Side-chain recognition between a nanobody and a DUF739 domain-containing protein

The target is a DUF739 domain-containing protein, with the sequence MNYDYTNLKLLIKTRYSTFEKFADALEIGRSTLSLKLNNNAEWSQAEMSRAMKLLGISETEIDKYFFCH

The starting nanobody, numbered sequentially along its chain, is QVQLVESGGGLVQPGGSLRLSCVDSRSISGGYTWNWYRQAPGKERELVAALLPNGETLYADSVKGRFTISRDNAKNTVYLQMRDLKPEDTAVYYCNLYNVEEREETPWGQGTQVTVSS

Predicted starting complex, target first:
């Protein structure tokens, strides 16, 4: 649970303007998204897959956004 | 079609400065994010800076404090002011617009080459 989500947060802001709008698109609560982005909750495979589709993240980029240290 | 033209690149020594320009031939309303990306040889294109529709600026950690994105609405131009350039900043720099509502971005242009070498 110690991943650096800086790149993911940046991409979310550029494409959705706010984390709230992205949480809405991902169909989770804003607080749930905050927990995930702050390493206080995990991403399920289904949630990660949805996030990648919404943000246009390819499978070759998964480490950059979700598994960066 | 939206046509964005990047310019301002060049060869500079480490510690130098450059200002990149991105000109849009259309007057675009405030519904777009302006992005600067770069792509070094053998690497994926990466986001460097963004100017959100609300005026908020965002920067990659690798360039924070050294790069500044700004806009001149009268000229339909966005700038990337680069200071304290390092060899790792060597790349082709591209701009594009992202339409937040339609989830659509402009095609990539030719870009402008920035080379930082000692």
């Amino acid at each position: 649970m110690n991943y650096d989500y800086t790149n993911l947060k940046l991409l979310i802001k550029t494409r959705y303007s706010t984390f709230e709008k992205f949480a809405d698109a991902l169909e989770i609560g804003r607080s749930t998204l905050s927990l995930k982005l702050n390493n206080n909750a995990e991403w399920s495979q289904a949630e990660m897959s949805r996030a990648m589709k919404l943000l246009g993240i390819s499978e070759t980029e998964i480490d950059k956004y979700f598994f960066c240290h | 079609q939206v046509q964005l033209v990047e310019s301002g690149g060049g060869l500079v020594q480490p510690g130098g400065s450059l200002r990149l320009s991105c000109v849009d031939s259309r007057s675009i309303s405030g519904g777009y994010t302006w992005n600067w990306y770069r792509q070094a040889p053998g690497k994926e294109r990466e986001l460097v800076a963004a100017l959100l529709p609300n005026g908020e600026t965002l920067y990659a950690d690798s360039v924070k404090g050294r790069f500044t994105i700004s806009r001149d609405n009268a000229k339909n131009t966005v700038y990337l002011q680069m200071r304290d350039l390092k060899p790792e900043d060597t790349a082709v720099y591209y701009c594009n617009l992202y339409n937040v509502e339609e989830r659509e971005e402009t095609p990539w242009g030719q870009g402008t080459q920035v080379t930082v070498s000692s």

All structures and binding changes described here are computed predictions, and none has been confirmed by measurement.

The first variant of the starting design, which serves as the reference, is Leu52→Arg + Tyr98→Trp + Arg103→Leu. In CDR2, Leu52 grazes the target's Lys13, Thr14 and Ser17. In CDR3, Tyr98 lies against target Arg15, and Arg103 packs against and hydrogen-bonds to target Tyr16. The combination is predicted to be strongly deleterious and is dropped. No reliable complex emerges, so the failure cannot be assigned to one mutation.

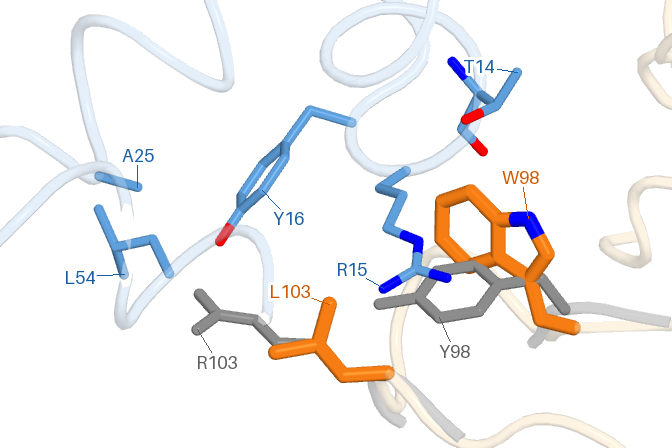
Arg103→Leu and Tyr98→Trp on the earlier pose near target Arg15 and Tyr16, with old side chains gray, new ones orange and target residues blue. The close-ups each come from a single predicted structure, whose polar contacts are dashed; the description keeps to bonds found in a majority of the models.

Thr33→Tyr + Leu52→Met + Arg103→Gly alters all three binding loops. Thr33, in CDR1, rests on target Thr14 and hydrogen-bonds to its backbone, while Leu52 and Arg103 make the contacts just described. The modelled interface deteriorates sharply, and the reference stands. The variant has no dependable pose, perhaps because two hydrogen-bonding side chains are replaced at once.

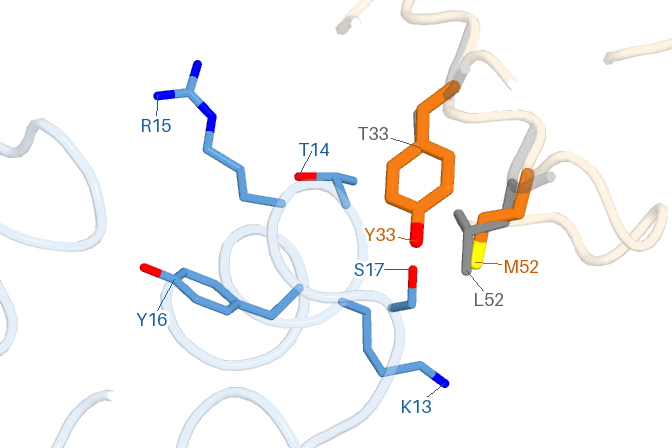
Thr33→Tyr and Leu52→Met on the earlier pose beside target Lys13, Thr14 and Ser17.

Thr33→Leu + Tyr98→Leu puts aliphatic side chains where the nanobody meets target Thr14 and Arg15. This is predicted to be highly deleterious and is not kept. The binding mode becomes uncertain. Leucine offers neither a hydroxyl nor a flat ring for arginine to lie on, and either loss could matter.

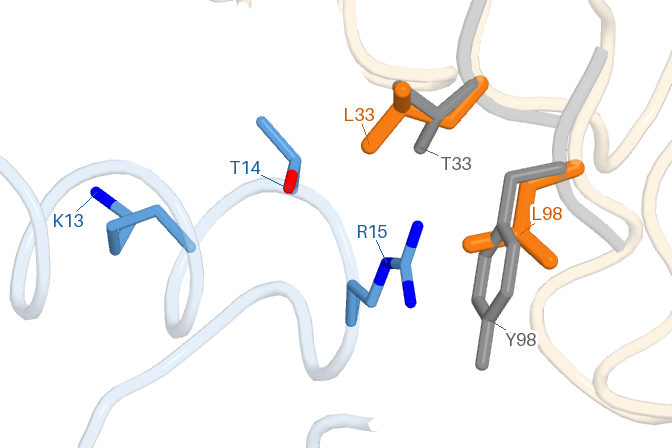
Thr33→Leu and Tyr98→Leu on the earlier pose near target Thr14 and Arg15.

Tyr98→Glu + Val100→Tyr changes the ring against target Arg15 and a CDR3 valine that only brushes target Thr14, Arg15 and Ser17. The modelled interface deteriorates, and the pair is discarded. No convincing pose is found. Glutamate could in principle pair with arginine, but opposite charge alone does not guarantee a suitable geometry.

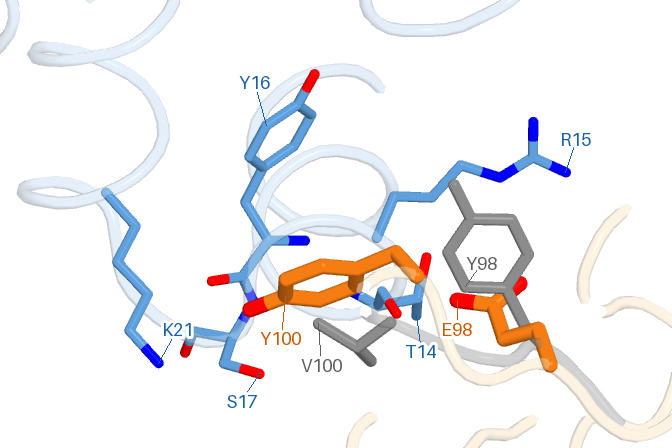
Val100→Tyr and Tyr98→Glu on the earlier pose near target Thr14, Arg15 and Ser17.

Leu52→Arg + Leu58→Asn replaces two CDR2 leucines, the first at the margin of target Lys13, Thr14 and Ser17, the second packed against Lys13. The pair is predicted to be beneficial and becomes the reference. Arg52 now lies against target Thr14 and Ser17, and Asn58 against Lys13 and Thr14. Elsewhere on the nanobody, Glu56 gains a hydrogen bond to target Ser17, and Glu105 adds packing to its salt bridge with target Arg15. Thr33 loses its hydrogen bond and packing, and framework Glu44 no longer sits near the like-charged target Glu61. Polar side chains plausibly suit this polar helix end, although the two mutations share the credit.

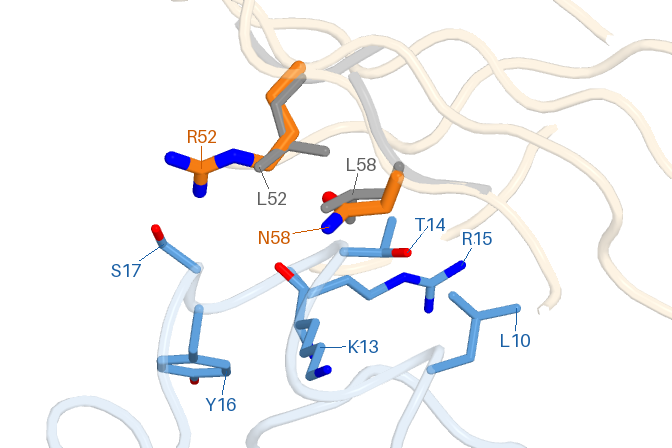
Leu52→Arg and Leu58→Asn beside target Lys13, Thr14 and Ser17, with the old binder laid onto the new pose.

Next is Thr33→Tyr + Tyr59→Phe + Tyr98→Phe. Thr33 now only skims target Thr14, Tyr59 in CDR2 skims target Leu10, and Tyr98 still covers target Arg15. A large deterioration of the modelled interface rules the variant out. It cannot be placed with confidence. A bulky residue at 33 again accompanies failure, but two tyrosine hydroxyls are also removed.

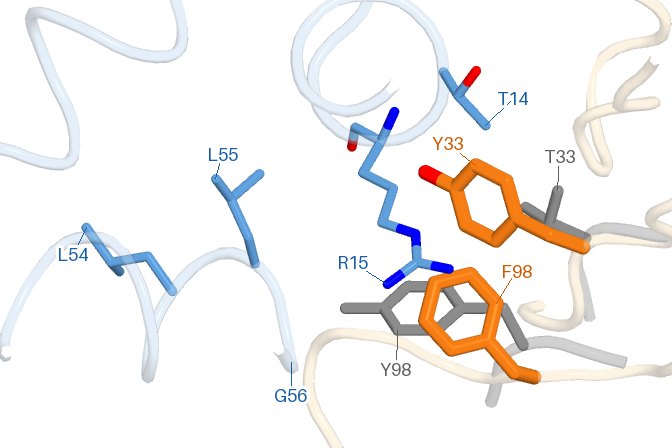
Tyr98→Phe and Thr33→Tyr on the earlier pose near target Thr14, Arg15 and Leu55.

In Tyr59→Gln + Glu105→Ile, the tyrosine has only its light contact with target Leu10. The CDR3 glutamate packs and forms a salt bridge with target Arg15, though it also lies near target Glu61. The predicted effect is deleterious, so the reference is retained. Gln59 remains peripheral, and Ile105 hardly reaches Arg15. Losing the ion pair probably costs more than is gained by relieving repulsion from Glu61.

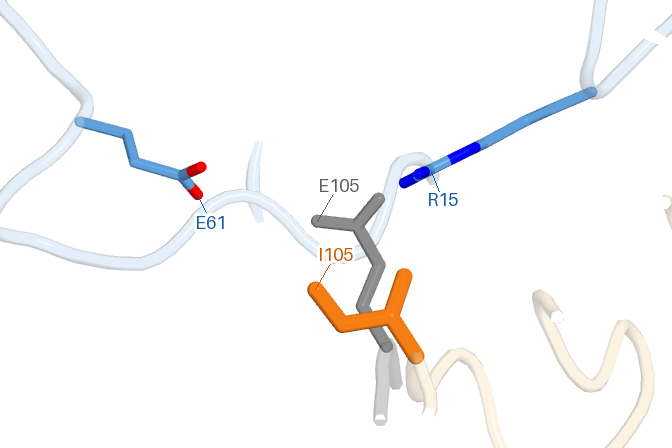
Glu105→Ile with target Arg15 and Glu61.

Asn35→Leu + Arg52→Tyr + Asn58→Leu acts around target Thr14, which Asn35 of CDR1 grazes and both CDR2 residues pack against. The modelled interface deteriorates severely, and none of the three is adopted. With no trustworthy pose, one can only suspect that this patch tolerates the loss of so much polar character poorly.

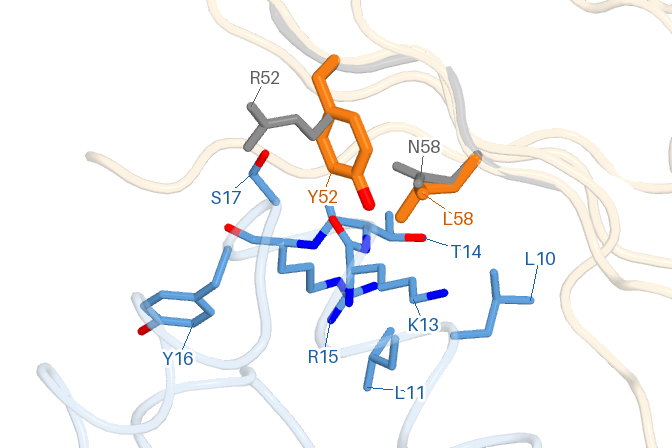
Arg52→Tyr and Asn58→Leu on the earlier pose near target Lys13, Thr14 and Ser17.

Tyr98→Trp, alone, enlarges the ring that lies against target Arg15. The modelled interface improves, and this variant becomes the reference. Trp98 keeps the Arg15 contact and extends to target Leu55 and Gly56, while framework Leu47 gains packing on target Leu11. The broader indole probably spans the arginine and the neighbouring helix end better than a phenol can. Here the gain belongs to a single mutation.

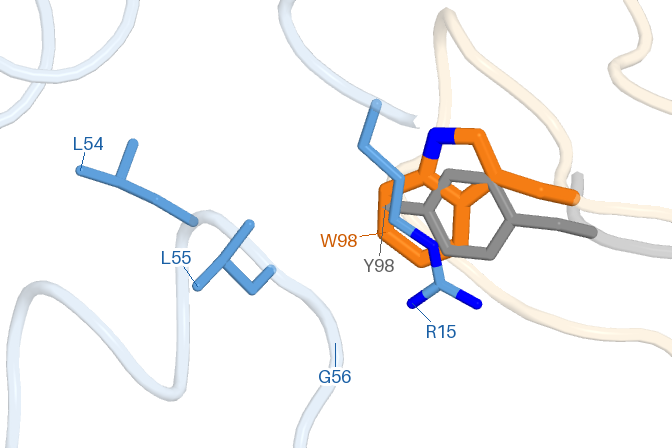
Tyr98→Trp with target Arg15, Leu54, Leu55 and Gly56.

Asn58→Trp + Trp98→Tyr + Glu105→Tyr changes the asparagine against target Lys13 and Thr14 and two partners of target Arg15. It is predicted to be strongly deleterious and is set aside. No clear binding mode remains. Giving up both the indole and the salt bridge is a likely cause, and bulk at 58 may add to it.

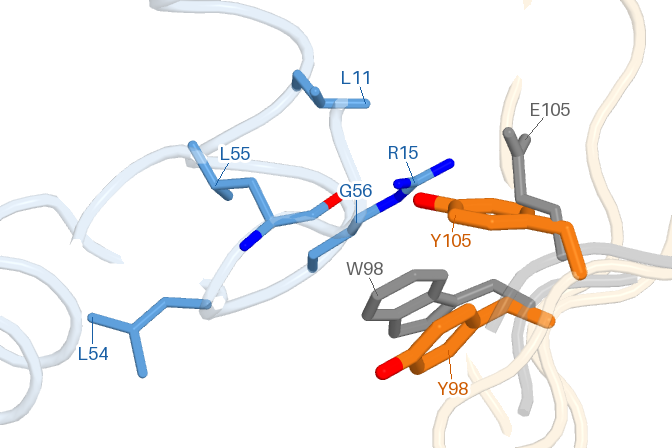
Trp98→Tyr and Glu105→Tyr on the earlier pose near target Arg15, Leu55 and Gly56.

Arg103→Leu changes a CDR3 residue that in the current reference packs against target Leu54. The modelled interface deteriorates greatly, leaving the reference unchanged. The complex is no longer confidently placed. Leucine would seem a natural partner for another leucine, and the contacts do not explain the result.

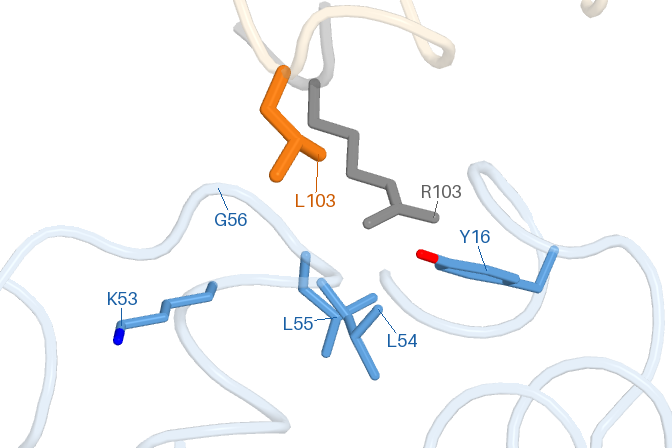
Arg103→Leu on the earlier pose near target Tyr16, Lys53 and Leu54.

Asn35→Gly + Ala50→Ile + Asn58→Phe involves a glancing contact with target Arg15, a CDR2 alanine against target Thr14, and the asparagine against target Lys13 and Thr14. The set is predicted to be very deleterious and is rejected. Its pose is unresolved. Two larger side chains may crowd Thr14, particularly where only a methyl group sat before.

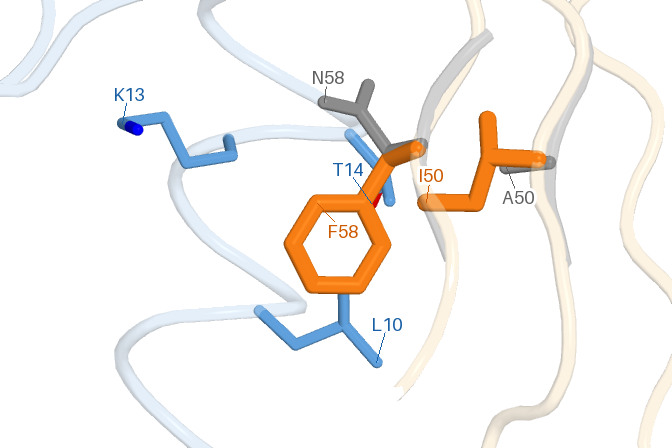
Asn58→Phe and Ala50→Ile on the earlier pose near target Leu10, Lys13 and Thr14.

Arg103→Pro again replaces the arginine lying on target Leu54. The prediction is strongly deleterious, and the arginine stays. No secure pose results. Proline removes a charge and a backbone NH and restricts the loop, any of which could be responsible.

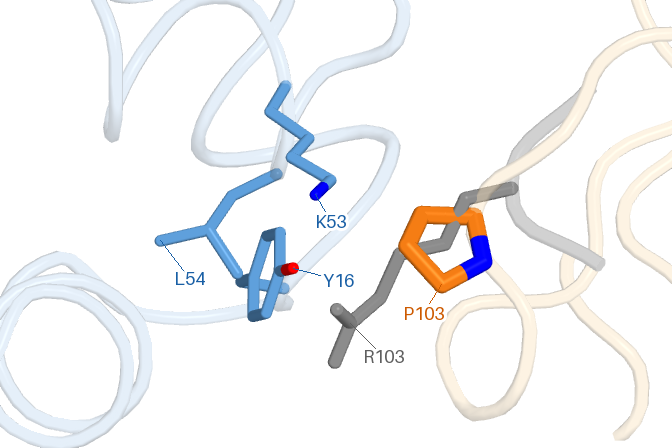
Arg103→Pro with target Tyr16, Lys53 and Leu54.

Asn54→Asp + Arg103→Leu + Glu104→Arg changes the same contact with target Leu54, together with a CDR2 and a CDR3 residue that have no lasting target contacts. The combination is predicted to be beneficial and becomes the reference. Leu103 packs on target Leu54, while Asp54 and Arg104 still make no stable contact. Since Arg103→Leu alone is strongly deleterious in the model, one or both companions must alter its effect. Arg104 may restore positive charge to the loop or influence its shape, but the contacts do not settle this.

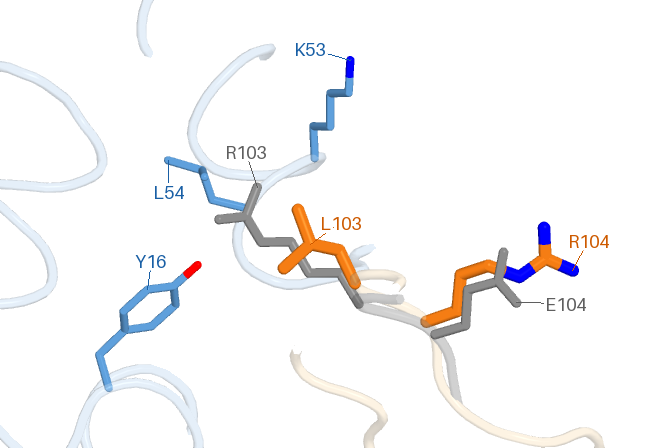
Arg103→Leu and Glu104→Arg near target Tyr16, Lys53 and Leu54.

Val100→Pro affects a CDR3 position that now has no persistent contact with the target. The modelled interface improves, and the proline is carried forward. It makes no lasting contact either, so the benefit is presumably indirect, perhaps a stiffening of the loop that presents Trp98, Leu103 and Glu105.

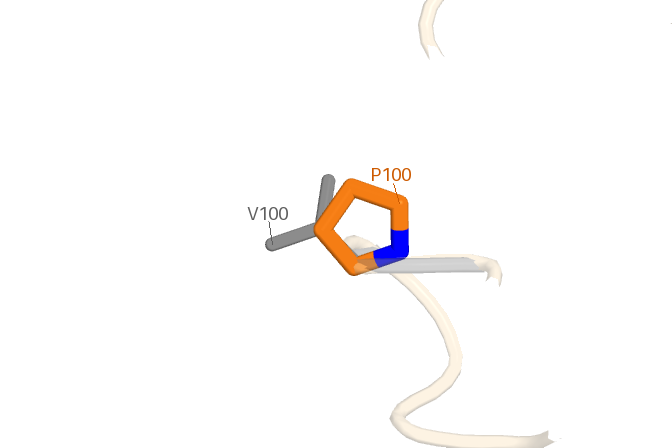
Val100→Pro, with no target residue close enough to be drawn.

Thr33→Ser removes a methyl group from a residue that just reaches target Thr14. The mutation is predicted to be neutral and is not adopted. Serine makes the same slight contact, suggesting that the methyl contributes little.

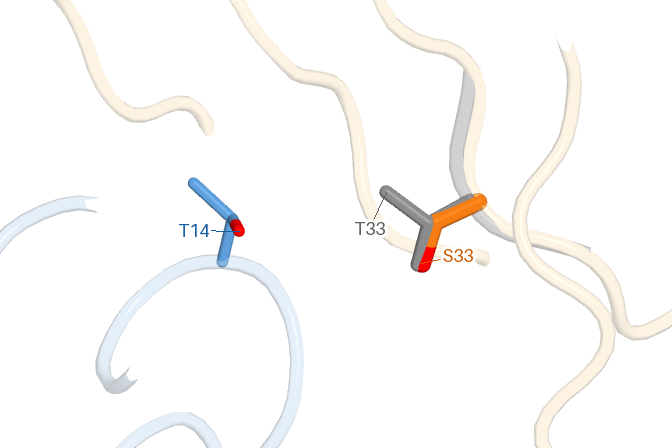
Thr33→Ser beside target Thr14.

Asn58→Leu restores the original side chain against target Lys13 and Thr14. The modelled interface fares about equally well, and the reference keeps asparagine. Leucine packs on the same two residues, although hydrogen bonds from Arg52 to the backbone of target Arg15 and from Glu56 to target Ser17 disappear. This tolerance hints that Arg52 supplied much of the earlier CDR2 gain, though the background has since changed.

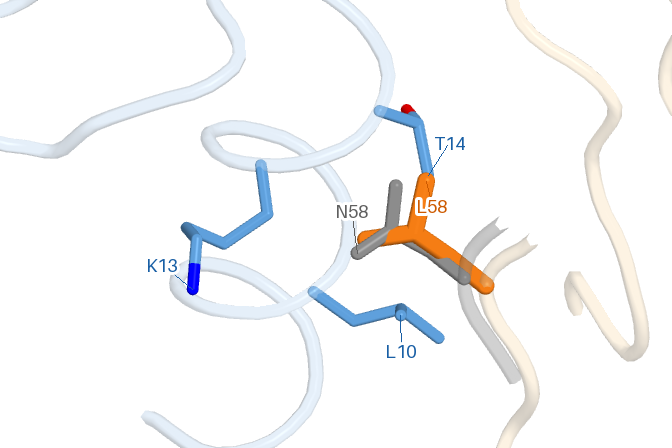
Asn58→Leu with target Leu10, Lys13 and Thr14.

Trp98→Asp + Leu103→Tyr replaces the indole against target Arg15, Leu55 and Gly56 and the leucine against target Leu54. The modelled interface deteriorates drastically, and the reference is kept. No credible pose is obtained. Aspartate cannot reproduce the indole's broad packing, which is a likely cause, though Tyr103 may contribute.

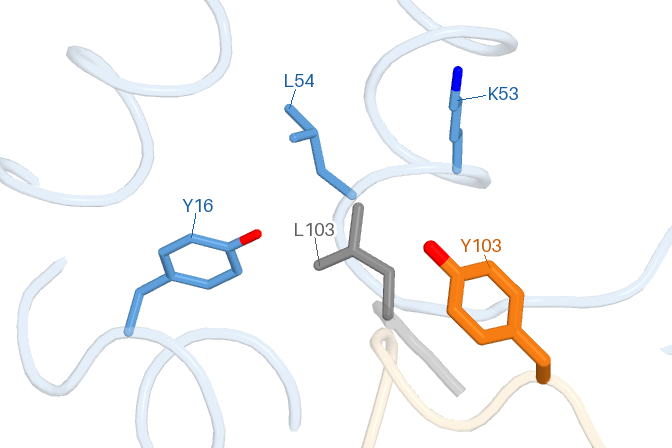
Leu103→Tyr on the earlier pose near target Tyr16, Lys53 and Leu54.

The best design therefore carries Leu52→Arg + Asn54→Asp + Leu58→Asn + Tyr98→Trp + Val100→Pro + Arg103→Leu + Glu104→Arg. Its interface is modelled with confidence and is predicted to be far better than that of the starting nanobody. Its sequence is QVQLVESGGGLVQPGGSLRLSCVDSRSISGGYTWNWYRQAPGKERELVAALRPDGETNYADSVKGRFTISRDNAKNTVYLQMRDLKPEDTAVYYCNLWNPEELRETPWGQGTQVTVSS

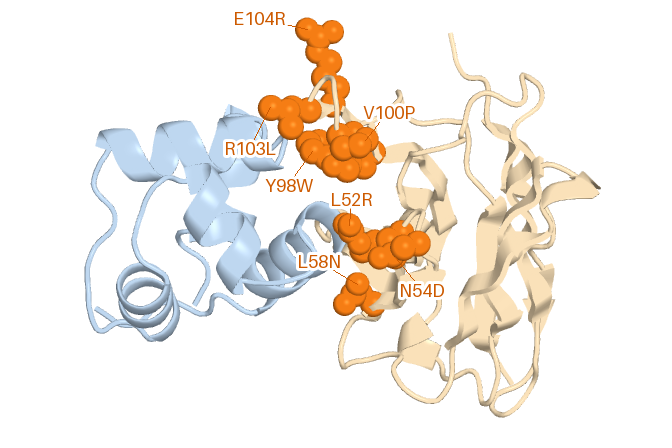
The final complex, with the target pale blue, the nanobody pale orange and side chains that differ from the start as orange spheres.

The predictions favor a binder that surrounds target Thr14 and Arg15. On the nanobody, Arg15 is best met by a broad aromatic at 98, which also reaches target Leu55 and Gly56, and an acid at 105, with framework Tyr37 adding a hydrogen bond. Arg52 packs against target Thr14 and Ser17 and hydrogen-bonds to the backbone of Thr14 and Arg15, while Glu56 bonds to Ser17. Small Ala50 and a medium-sized residue at 58, asparagine or leucine, complete the packing around Thr14. Framework Leu47 covers target Leu10 and Thr14, and the backbone of Arg45 bonds to target Lys64.

The predictions also favor proline at nanobody position 100, and leucine at 103 against target Leu54 when accompanied by Asp54 and Arg104. They disfavor replacing Arg103 with leucine or proline in isolation. Variants that remove the ring at 98 or the acid at 105, or add bulk at 33, 50 or 58, also fare poorly in the models, although that evidence comes from combined mutations.